# Annotated walk-through: a minibinder against a Catechol 2,3-dioxygenase-like lactoylglutathione lyase family enzyme

The target is a bacterial Catechol 2,3-dioxygenase-like lactoylglutathione lyase family enzyme.

Target sequence: MSQSLFLVTLLVDDYDRAKAFYCGALGFDCLQDEVQPEGKRWVVVKPKGGDGAAFLLAKAVNETQKAAIGNQTGGRVGFFLKTDDFARDHAAMLARGVRFLEQPRHEVYGTVAVFSDPYGNTFDLIRHAAPTAS

Starting binder, the first parent: MSKEKAKKFVEDLTTEALKQMVDVLKEEGNYSEEELENFVKDLFAALGFEDYFEELAEELIKKIEKFMKKLEEEEEEEEEQ

This is the structural model for those sequences.
């Protein structure tokens, strides 16, 4: 018997604007986009090729939720996007206009650079250099 | 239309984007001719331009090689004083 986190909620202002960034600029797959009652949609986007969690894109509908767009982690880096080829993915993201907040850093644990989505959510793009050691 | 996007990508690469690409490639030690071709092939696939690799890859490879050569020349001598 096992458990996993399979969806992480990401508050957005508009489903299609968010899809354009995550699927267009980051190259994620849109696994689901289904109409629900009252104009809501079930929109799931996931990085290609991995077995990690996907994002559920959730349109903010009240002031509390709108205030949390881009601020779900209080300004801390909120997400960690693992890649198997940093040079490829970093270059592709630059080409698509992704805003990197720093030049790549080459740390003992891997190559990493922080990037931002249009809402201000921040991510580590990271390729691990070493095997898992716990 | 996709072809035009691929051409524009190759044509519109900024100096800053090229510098970051080259810096990462040099840090990884993976910039032989074969490795550079593989990098461009993988990049085209990541951007959805794989169908245009045969037509456009040489142009991008030349841009990267020219930039690498330019950086090497700057390291070896003061070109502009």
């Amino acid at each position: 018997m096992s458990q996993s986190l399979f969806l992480v909620t990401l508050l957005v202002d508009d489903y299609d604007r968010a899809k354009a960034f995550y699927c267009g600029a980051l190259g994620f797959d849109c696994l689901q986009d289904e109409v629900q009652p009252e104009g809501k949609r079930w929109v799931v986007v996931k990085p290609k090729g991995g077995d990690g969690a996907a994002f559920l894109l959730a349109k903010a509908v009240n002031e509390t939720q709108k205030a949390a767009i881009g601020n779900q982690t209080g300004g801390r880096v909120g997400f960690f996007l693992k890649t198997d080829d940093f040079a490829r993915d970093h270059a592709a993201m630059l080409a698509r206009g992704v805003r990197f907040l720093e030049q790549p850093r080459h740390e003992v644990y891997g190559t990493v650079a922080v990037f931002s989505d249009p809402y201000g959510n921040t991510f580590d793009l990271i390729r691990h250099a070493a095997p898992t050691a716990s | 239309m996709s072809k035009e996007k691929a051409k524009k990508f190759v044509e519109d690469l900024t100096t800053e984007a090229l510098k970051q690409m080259v810096d990462v490639l040099k840090e990884e030690g993976n910039y032989s001719e074969e490795e550079l071709e593989n990098f461009v092939k993988d990049l085209f696939a990541a951007l959805g331009f794989e169908d245009y690799f045969e037509e456009l890859a040489e142009e991008l490879i030349k841009k990267i090689e020219k930039f690498m050569k330019k950086l090497e020349e700057e390291e070896e001598e003061e070109e502009e004083q």

Every structure, contact and binding outcome below was computed from predicted models; nothing was measured in a laboratory.

## Helix 2 at target His90

The first variant carried two helix 2 mutations, p.Gln20Asp and p.Leu25Ile. Their predicted effect on affinity was strongly detrimental, so the parent was kept. In the parent, binder Gln20 hydrogen-bonded to target His90 and also rested against His90 and Leu94. Asp20 still touched His90 and picked up Pro104, but lost the hydrogen bond and the Leu94 contact. Leu25 had only grazed target Ala87, and Ile25 lost even that. The shorter, charged Asp20 was probably a poorer partner for this mixed polar and greasy patch, though the two mutations were not separated.

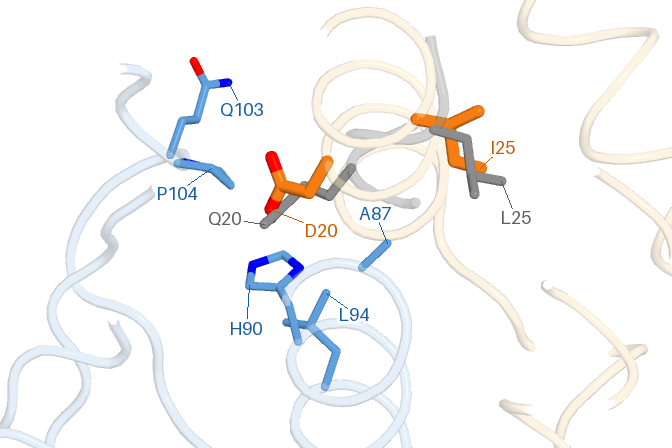
Close-up of p.Gln20Asp and p.Leu25Ile, with the old side chains in gray, the new ones in orange and target residues Ala87, His90, Leu94, Gln103 and Pro104 in blue. Here and below, any dashes link polar atoms that lie close in one sampled model; the description keeps to bonds found in a majority of the models.

## Helix 3 at target Arg96, and helix 4 behind it

The next variant combined p.Leu47Ile in helix 3 with p.Gly48Gln in the loop that follows. Of the two, the parent was predicted to be much the better binder, and it stayed in place. Binder Leu47 had sat against target Ala92, Ala95 and Arg96, while Gly48 had no steady contact. The model of the variant gave no trustworthy placement on the target, so no new contacts could be read. Ile47 is as greasy as leucine but differently shaped, and Gln48 is far larger than glycine; either change might have mattered.

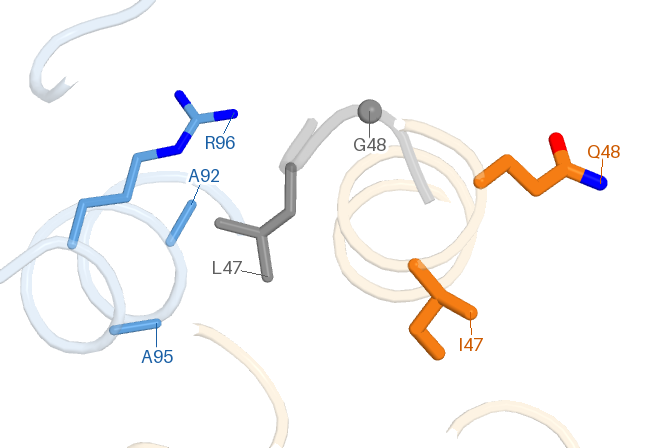
Close-up of p.Leu47Ile and p.Gly48Gln, with the variant laid onto the parent's pose and target residues Ala92, Ala95 and Arg96 drawn.

Two helix 4 mutations followed, p.Glu54Lys and p.Glu80Asn. Carrying them, the binder was predicted to attach far less firmly, and neither was kept. Neither glutamate had a steady target contact in the parent, and the variant's pose was too uncertain to interpret. The first mutation reversed a charge and the second removed one, but the contacts do not explain the loss.

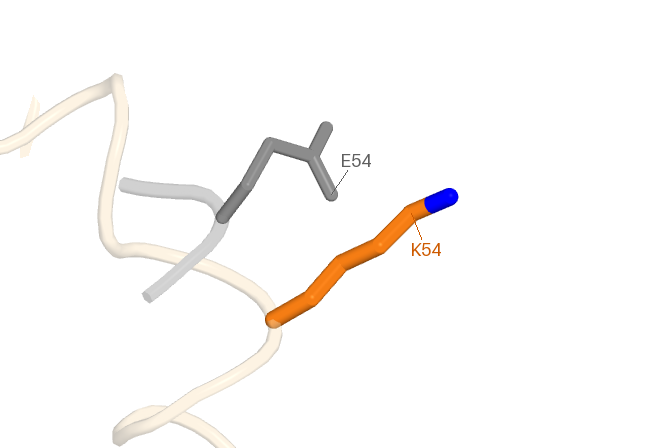
Close-up of p.Glu54Lys, where no target residue is close enough to be drawn.

## Helix 1, helix 2 and the start of the chain

Another variant joined p.Phe9Met in helix 1, p.Gln20Leu and p.Glu27Met in helix 2, and p.Ala46Pro in helix 3. It was predicted to lose a great deal of affinity, leaving the parent unchanged. All four positions had been in contact: Phe9 with target Ala95, Gln20 with His90 and Leu94, Glu27 with His106, and Ala46 with Arg88, plus a hydrogen bond from Ala46's backbone to Arg96. No reliable pose replaced them. Proline commonly disrupts helices, so p.Ala46Pro is a plausible contributor, but the other three mutations cannot be cleared.

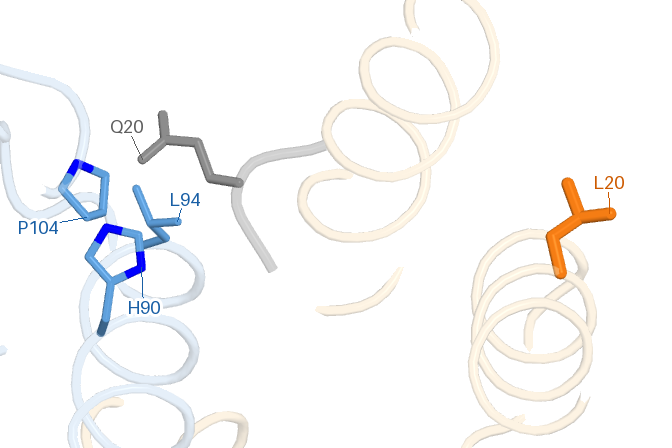
Close-up of p.Gln20Leu, with the variant laid onto the parent's pose and target residues His90, Leu94 and Pro104 drawn.

The following variant changed the first residue, p.Met1Gly, and a helix 4 residue, p.Met68Leu. The binder bearing both was predicted to outperform the parent, and so became the new parent. Neither position had a steady target contact before or after. Any benefit was therefore indirect, and the contacts do not show how it arose.

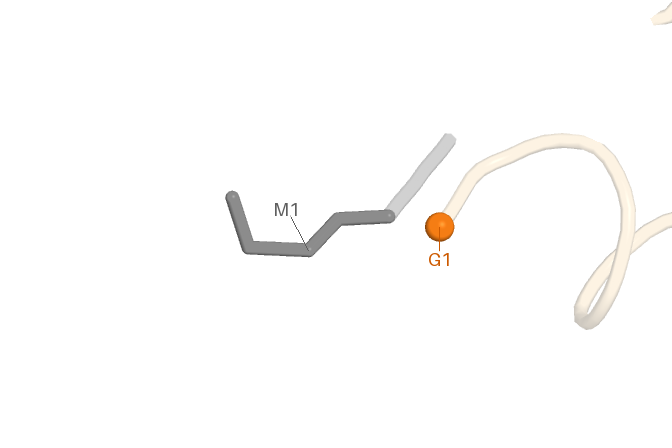
Close-up of p.Met1Gly, where no target residue is close enough to be drawn.

On this new parent came p.Phe9Thr in helix 1 and p.Asp23Gln in helix 2. Their predicted effect on affinity was beneficial, and both were carried forward. Thr9 only brushed target Ala95, where Phe9 had made a fuller contact, and residue 23 touched Gln103 lightly both before and after. Elsewhere, binder Leu13 gained a contact with Ala95, and Ala17 and Met21 each gained one with Leu94. These new greasy contacts may have more than repaid the loss at position 9, although the mutations' separate shares are unknown.

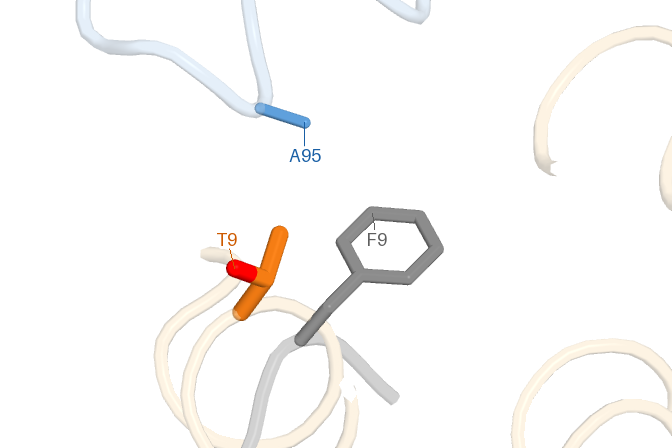
Close-up of p.Phe9Thr, with target residue Ala95 drawn.

## Phe39 and its helix 2 neighbours

The next variant carried p.Leu25Lys, p.Glu27Arg and p.Glu28Met in helix 2, with p.Phe39His in helix 3. Of the two, the parent was predicted to be by far the better binder, so it remained. Binder Phe39 had rested on target Ala87 and Ala91, and Glu27 on His106; Leu25 and Glu28 had made only light contacts. The variant's modelled pose was not dependable. Histidine is more polar than phenylalanine and probably suits two alanines less well, but three other mutations came with it.

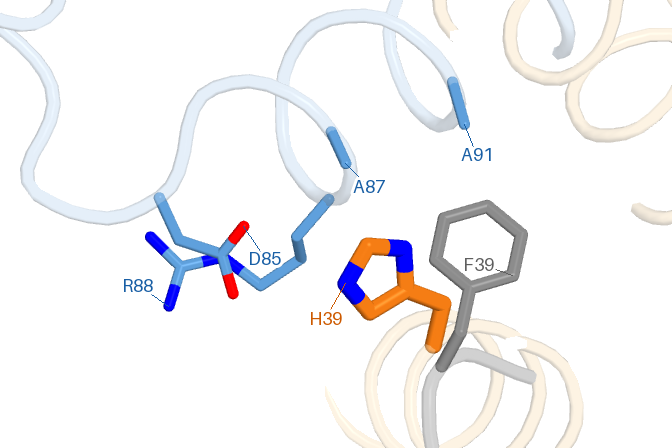
Close-up of p.Phe39His, with the variant laid onto the parent's pose and target residues Asp85, Ala87, Arg88 and Ala91 drawn.

Helix 2 was changed again with p.Gln20Ala and p.Glu27Gln. Carrying this pair, the binder was expected to attach much less firmly, and the parent held. Gln20 had hydrogen-bonded to target His90, and Glu27 had lain against His106. Alanine's side chain cannot form a hydrogen bond, which may account for part of the loss, but the new pose was too doubtful to confirm it.

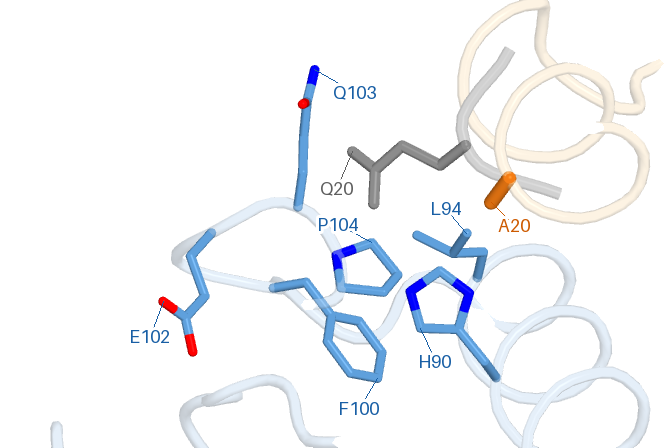
Close-up of p.Gln20Ala, with target residues His90, Leu94, Phe100, Glu102, Gln103 and Pro104 drawn.

A further variant paired p.Leu25Phe with p.Phe39Leu. It was predicted to lose affinity heavily, and neither mutation was retained. Here the contacts could be read. Phe25 gained a firm contact with target Ala87, but Leu39 lost those with Ala87 and Ala91. Binder Gln20 also exchanged its hydrogen bond to His90 for contact with Leu94. An aromatic ring at 25 evidently did not make up for the one missing at 39, perhaps because leucine is too small to fill that place.

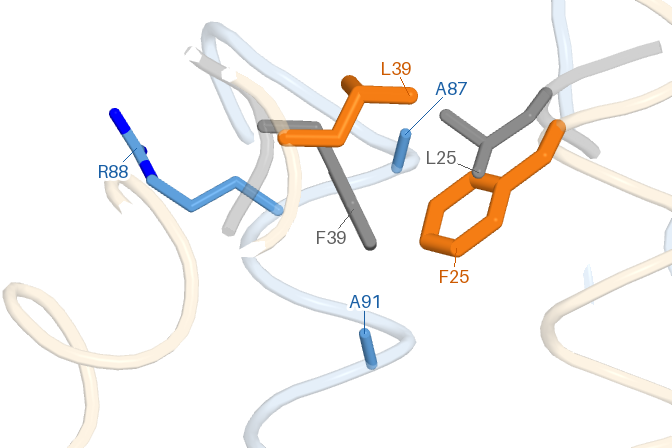
Close-up of p.Phe39Leu and p.Leu25Phe, with target residues Ala87, Arg88 and Ala91 drawn.

## Val24 beside target Phe86, Ala87 and Pro104

Next came p.Leu13Met, in the loop before helix 2, and p.Val24Ala within it. The binder bearing them was predicted to underperform the parent by a wide margin, so the parent stood. Met13 kept its contact with target Ala95. Ala24 kept Pro104 but lost Phe86 and Ala87, as might be expected of a smaller side chain. Nearby, Gln20 gained Leu94 but lost its hydrogen bond to His90, Gln23 gained a contact with Gln103, and Met21 lost Leu94.

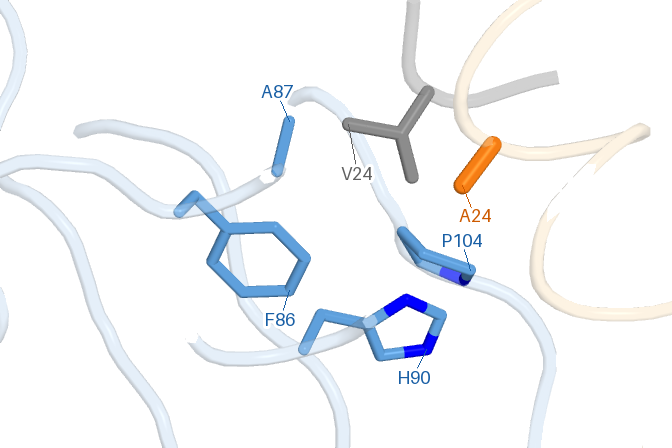
Close-up of p.Val24Ala, with target residues Phe86, Ala87, His90 and Pro104 drawn.

The same position then received a larger residue, p.Val24Tyr, alongside p.Met21Phe. The predicted effect on affinity was severely detrimental, and the parent was kept. Met21 had touched target Ala91 and Leu94, and Val24 had touched Phe86, Ala87 and Pro104. With no believable pose for the variant, the likeliest inference is that two bulky aromatic rings were hard to fit there.

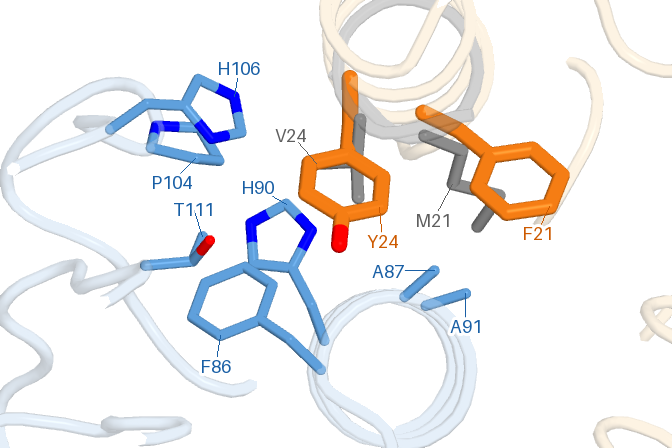
Close-up of p.Val24Tyr and p.Met21Phe, with target residues Phe86, Ala87, His90, Ala91, Pro104, His106 and Thr111 drawn.

Threonine was modelled there too, in a variant with p.Ala17Phe, p.Val24Thr, p.Ala46Gln and p.Leu47Tyr. Of the two, the parent was again predicted to be much the stronger binder, and it was not replaced. Thr24 is close to valine in size but more polar, while the other three mutations put larger side chains at positions touching target Leu94 (Ala17), Arg88 (Ala46), and Ala92, Ala95 and Arg96 (Leu47). Crowding is a reasonable suspicion, but the pose was too unsure to assign blame.

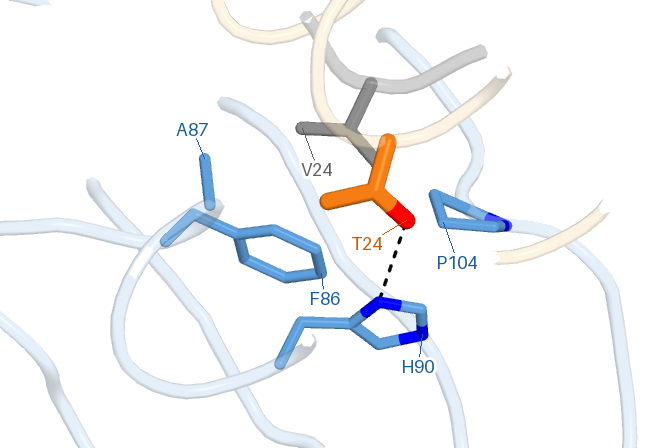
Close-up of p.Val24Thr, with target residues Phe86, Ala87, His90 and Pro104 drawn.

## Target His106, the Leu94 to Arg96 stretch, and the outer helices

The next variant held p.Glu27Ala in helix 2 and p.Leu56Phe in helix 4. Carrying them, the binder was predicted to attach about as firmly as before, and the parent was retained. Ala27 still rested against target His106, and residue 56 had no steady contact in either design. The charge of Glu27 therefore seems unnecessary here, unless Phe56 masked a small cost.

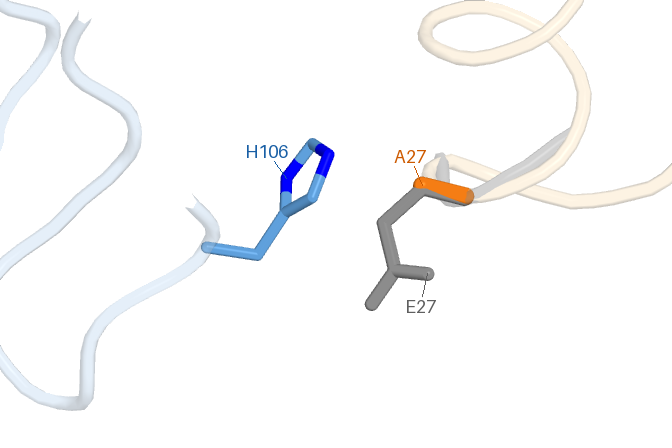
Close-up of p.Glu27Ala, with target residue His106 drawn.

Four contact positions changed together in p.Ala17Tyr, p.Gln20Thr, p.Phe39Leu and p.Leu47Asp. This variant was predicted to lose much of its affinity, and the parent continued. The parent's contacts at these positions spanned target Ala87, His90, Ala91, Leu94, Ala92, Ala95 and Arg96, and no secure pose took their place. Asp47 could in principle attract Arg96, but a charged group is a poor match for Ala92 and Ala95.

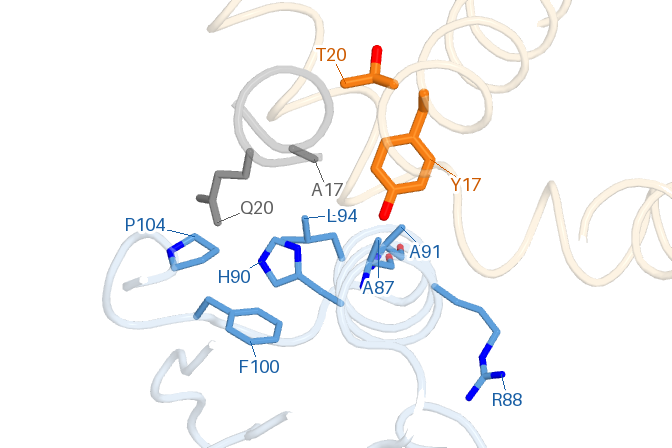
Close-up of p.Gln20Thr and p.Ala17Tyr, with the variant laid onto the parent's pose and target residues Ala87, Arg88, His90, Ala91, Leu94, Phe100 and Pro104 drawn.

Then came p.Met21Leu in helix 2 and p.Leu43Tyr in helix 3. The binder bearing them was predicted to fall far behind the parent, which stayed. Met21 had touched target Ala91 and Leu94, and Leu43 had touched Ala91 and Ala92. Tyrosine is larger and more polar than leucine, so it may have fitted poorly against the alanines, though the variant's pose was unclear and p.Met21Leu could also have contributed.

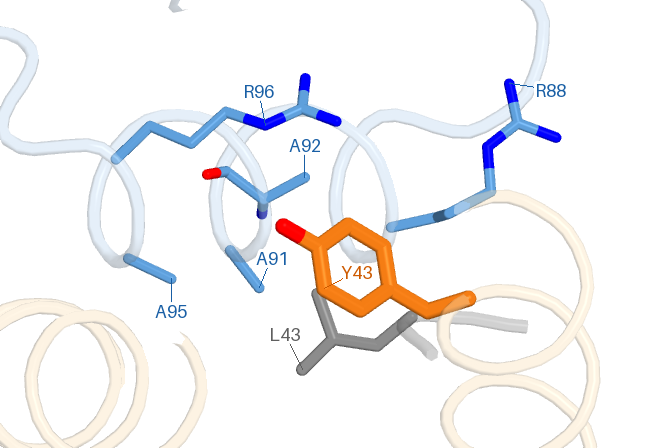
Close-up of p.Leu43Tyr, with the variant laid onto the parent's pose and target residues Arg88, Ala91, Ala92, Ala95 and Arg96 drawn.

A variant with p.Lys26Tyr in helix 2 and p.Ala57Gly, p.Ile64Leu and p.Glu80Asn in helix 4 came next. Its predicted effect on affinity was beneficial, and all four mutations were carried forward. None of these positions had a steady target contact before or after, so the contacts leave the gain unexplained. Asn80 had appeared earlier beside Lys54 in a much weaker predicted binder; its presence here suggests that it was not harmful by itself.

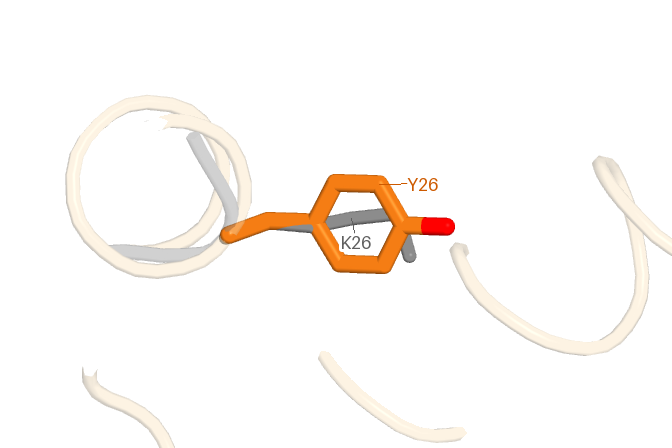
Close-up of p.Lys26Tyr, where no target residue is close enough to be drawn.

That last variant was the overall best, predicted to bind far better than the starting design. It combined p.Met1Gly, p.Met68Leu, p.Phe9Thr, p.Asp23Gln, p.Lys26Tyr, p.Ala57Gly, p.Ile64Leu and p.Glu80Asn.

Final binder: GSKEKAKKTVEDLTTEALKQMVQVLYEEGNYSEEELENFVKDLFAALGFEDYFEELGEELIKKLEKFLKKLEEEEEEEENQ

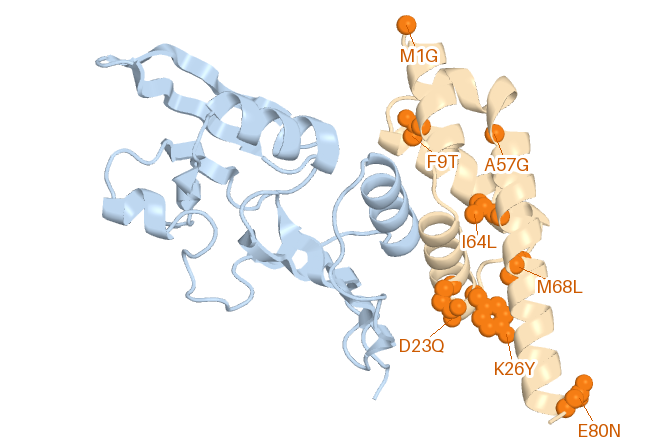
The whole final complex, with the target in pale blue, the binder in pale orange and the side chains that differ from the start shown as orange spheres.

## What this target wants from a binder

The predictions favor a compact, mostly greasy surface on binder helices 2 and 3, set against target Ala87, Ala91, Ala92, Leu94 and Ala95. Phe39 looks best left aromatic, since histidine and leucine both accompanied large losses. Val24 seems to need a medium-sized, nonpolar side chain: alanine, threonine and tyrosine all appeared in much weaker variants. Met21, Leu43 and Leu47 are also best kept, and Ala17 and Ala46 best kept small. Most of these replacements were tested in company, so the evidence for any single one is limited.

Gln20 deserves caution. Aspartate, leucine, alanine and threonine all came with large predicted losses, yet the final model no longer listed a steady contact for Gln20, so its hydrogen bond to target His90 may not be essential. Position 27 appears more forgiving, because alanine kept the His106 contact at little or no predicted cost. Position 9 accepted threonine while Leu13, Ala17 and Met21 gained contacts.

What to avoid, on this evidence, is adding bulk, charge or proline within the central contact surface. Changes away from the target can still matter: both sets of mutations without steady contacts that were kept improved the prediction, while p.Glu54Lys with p.Glu80Asn weakened it, for reasons the contacts do not reveal.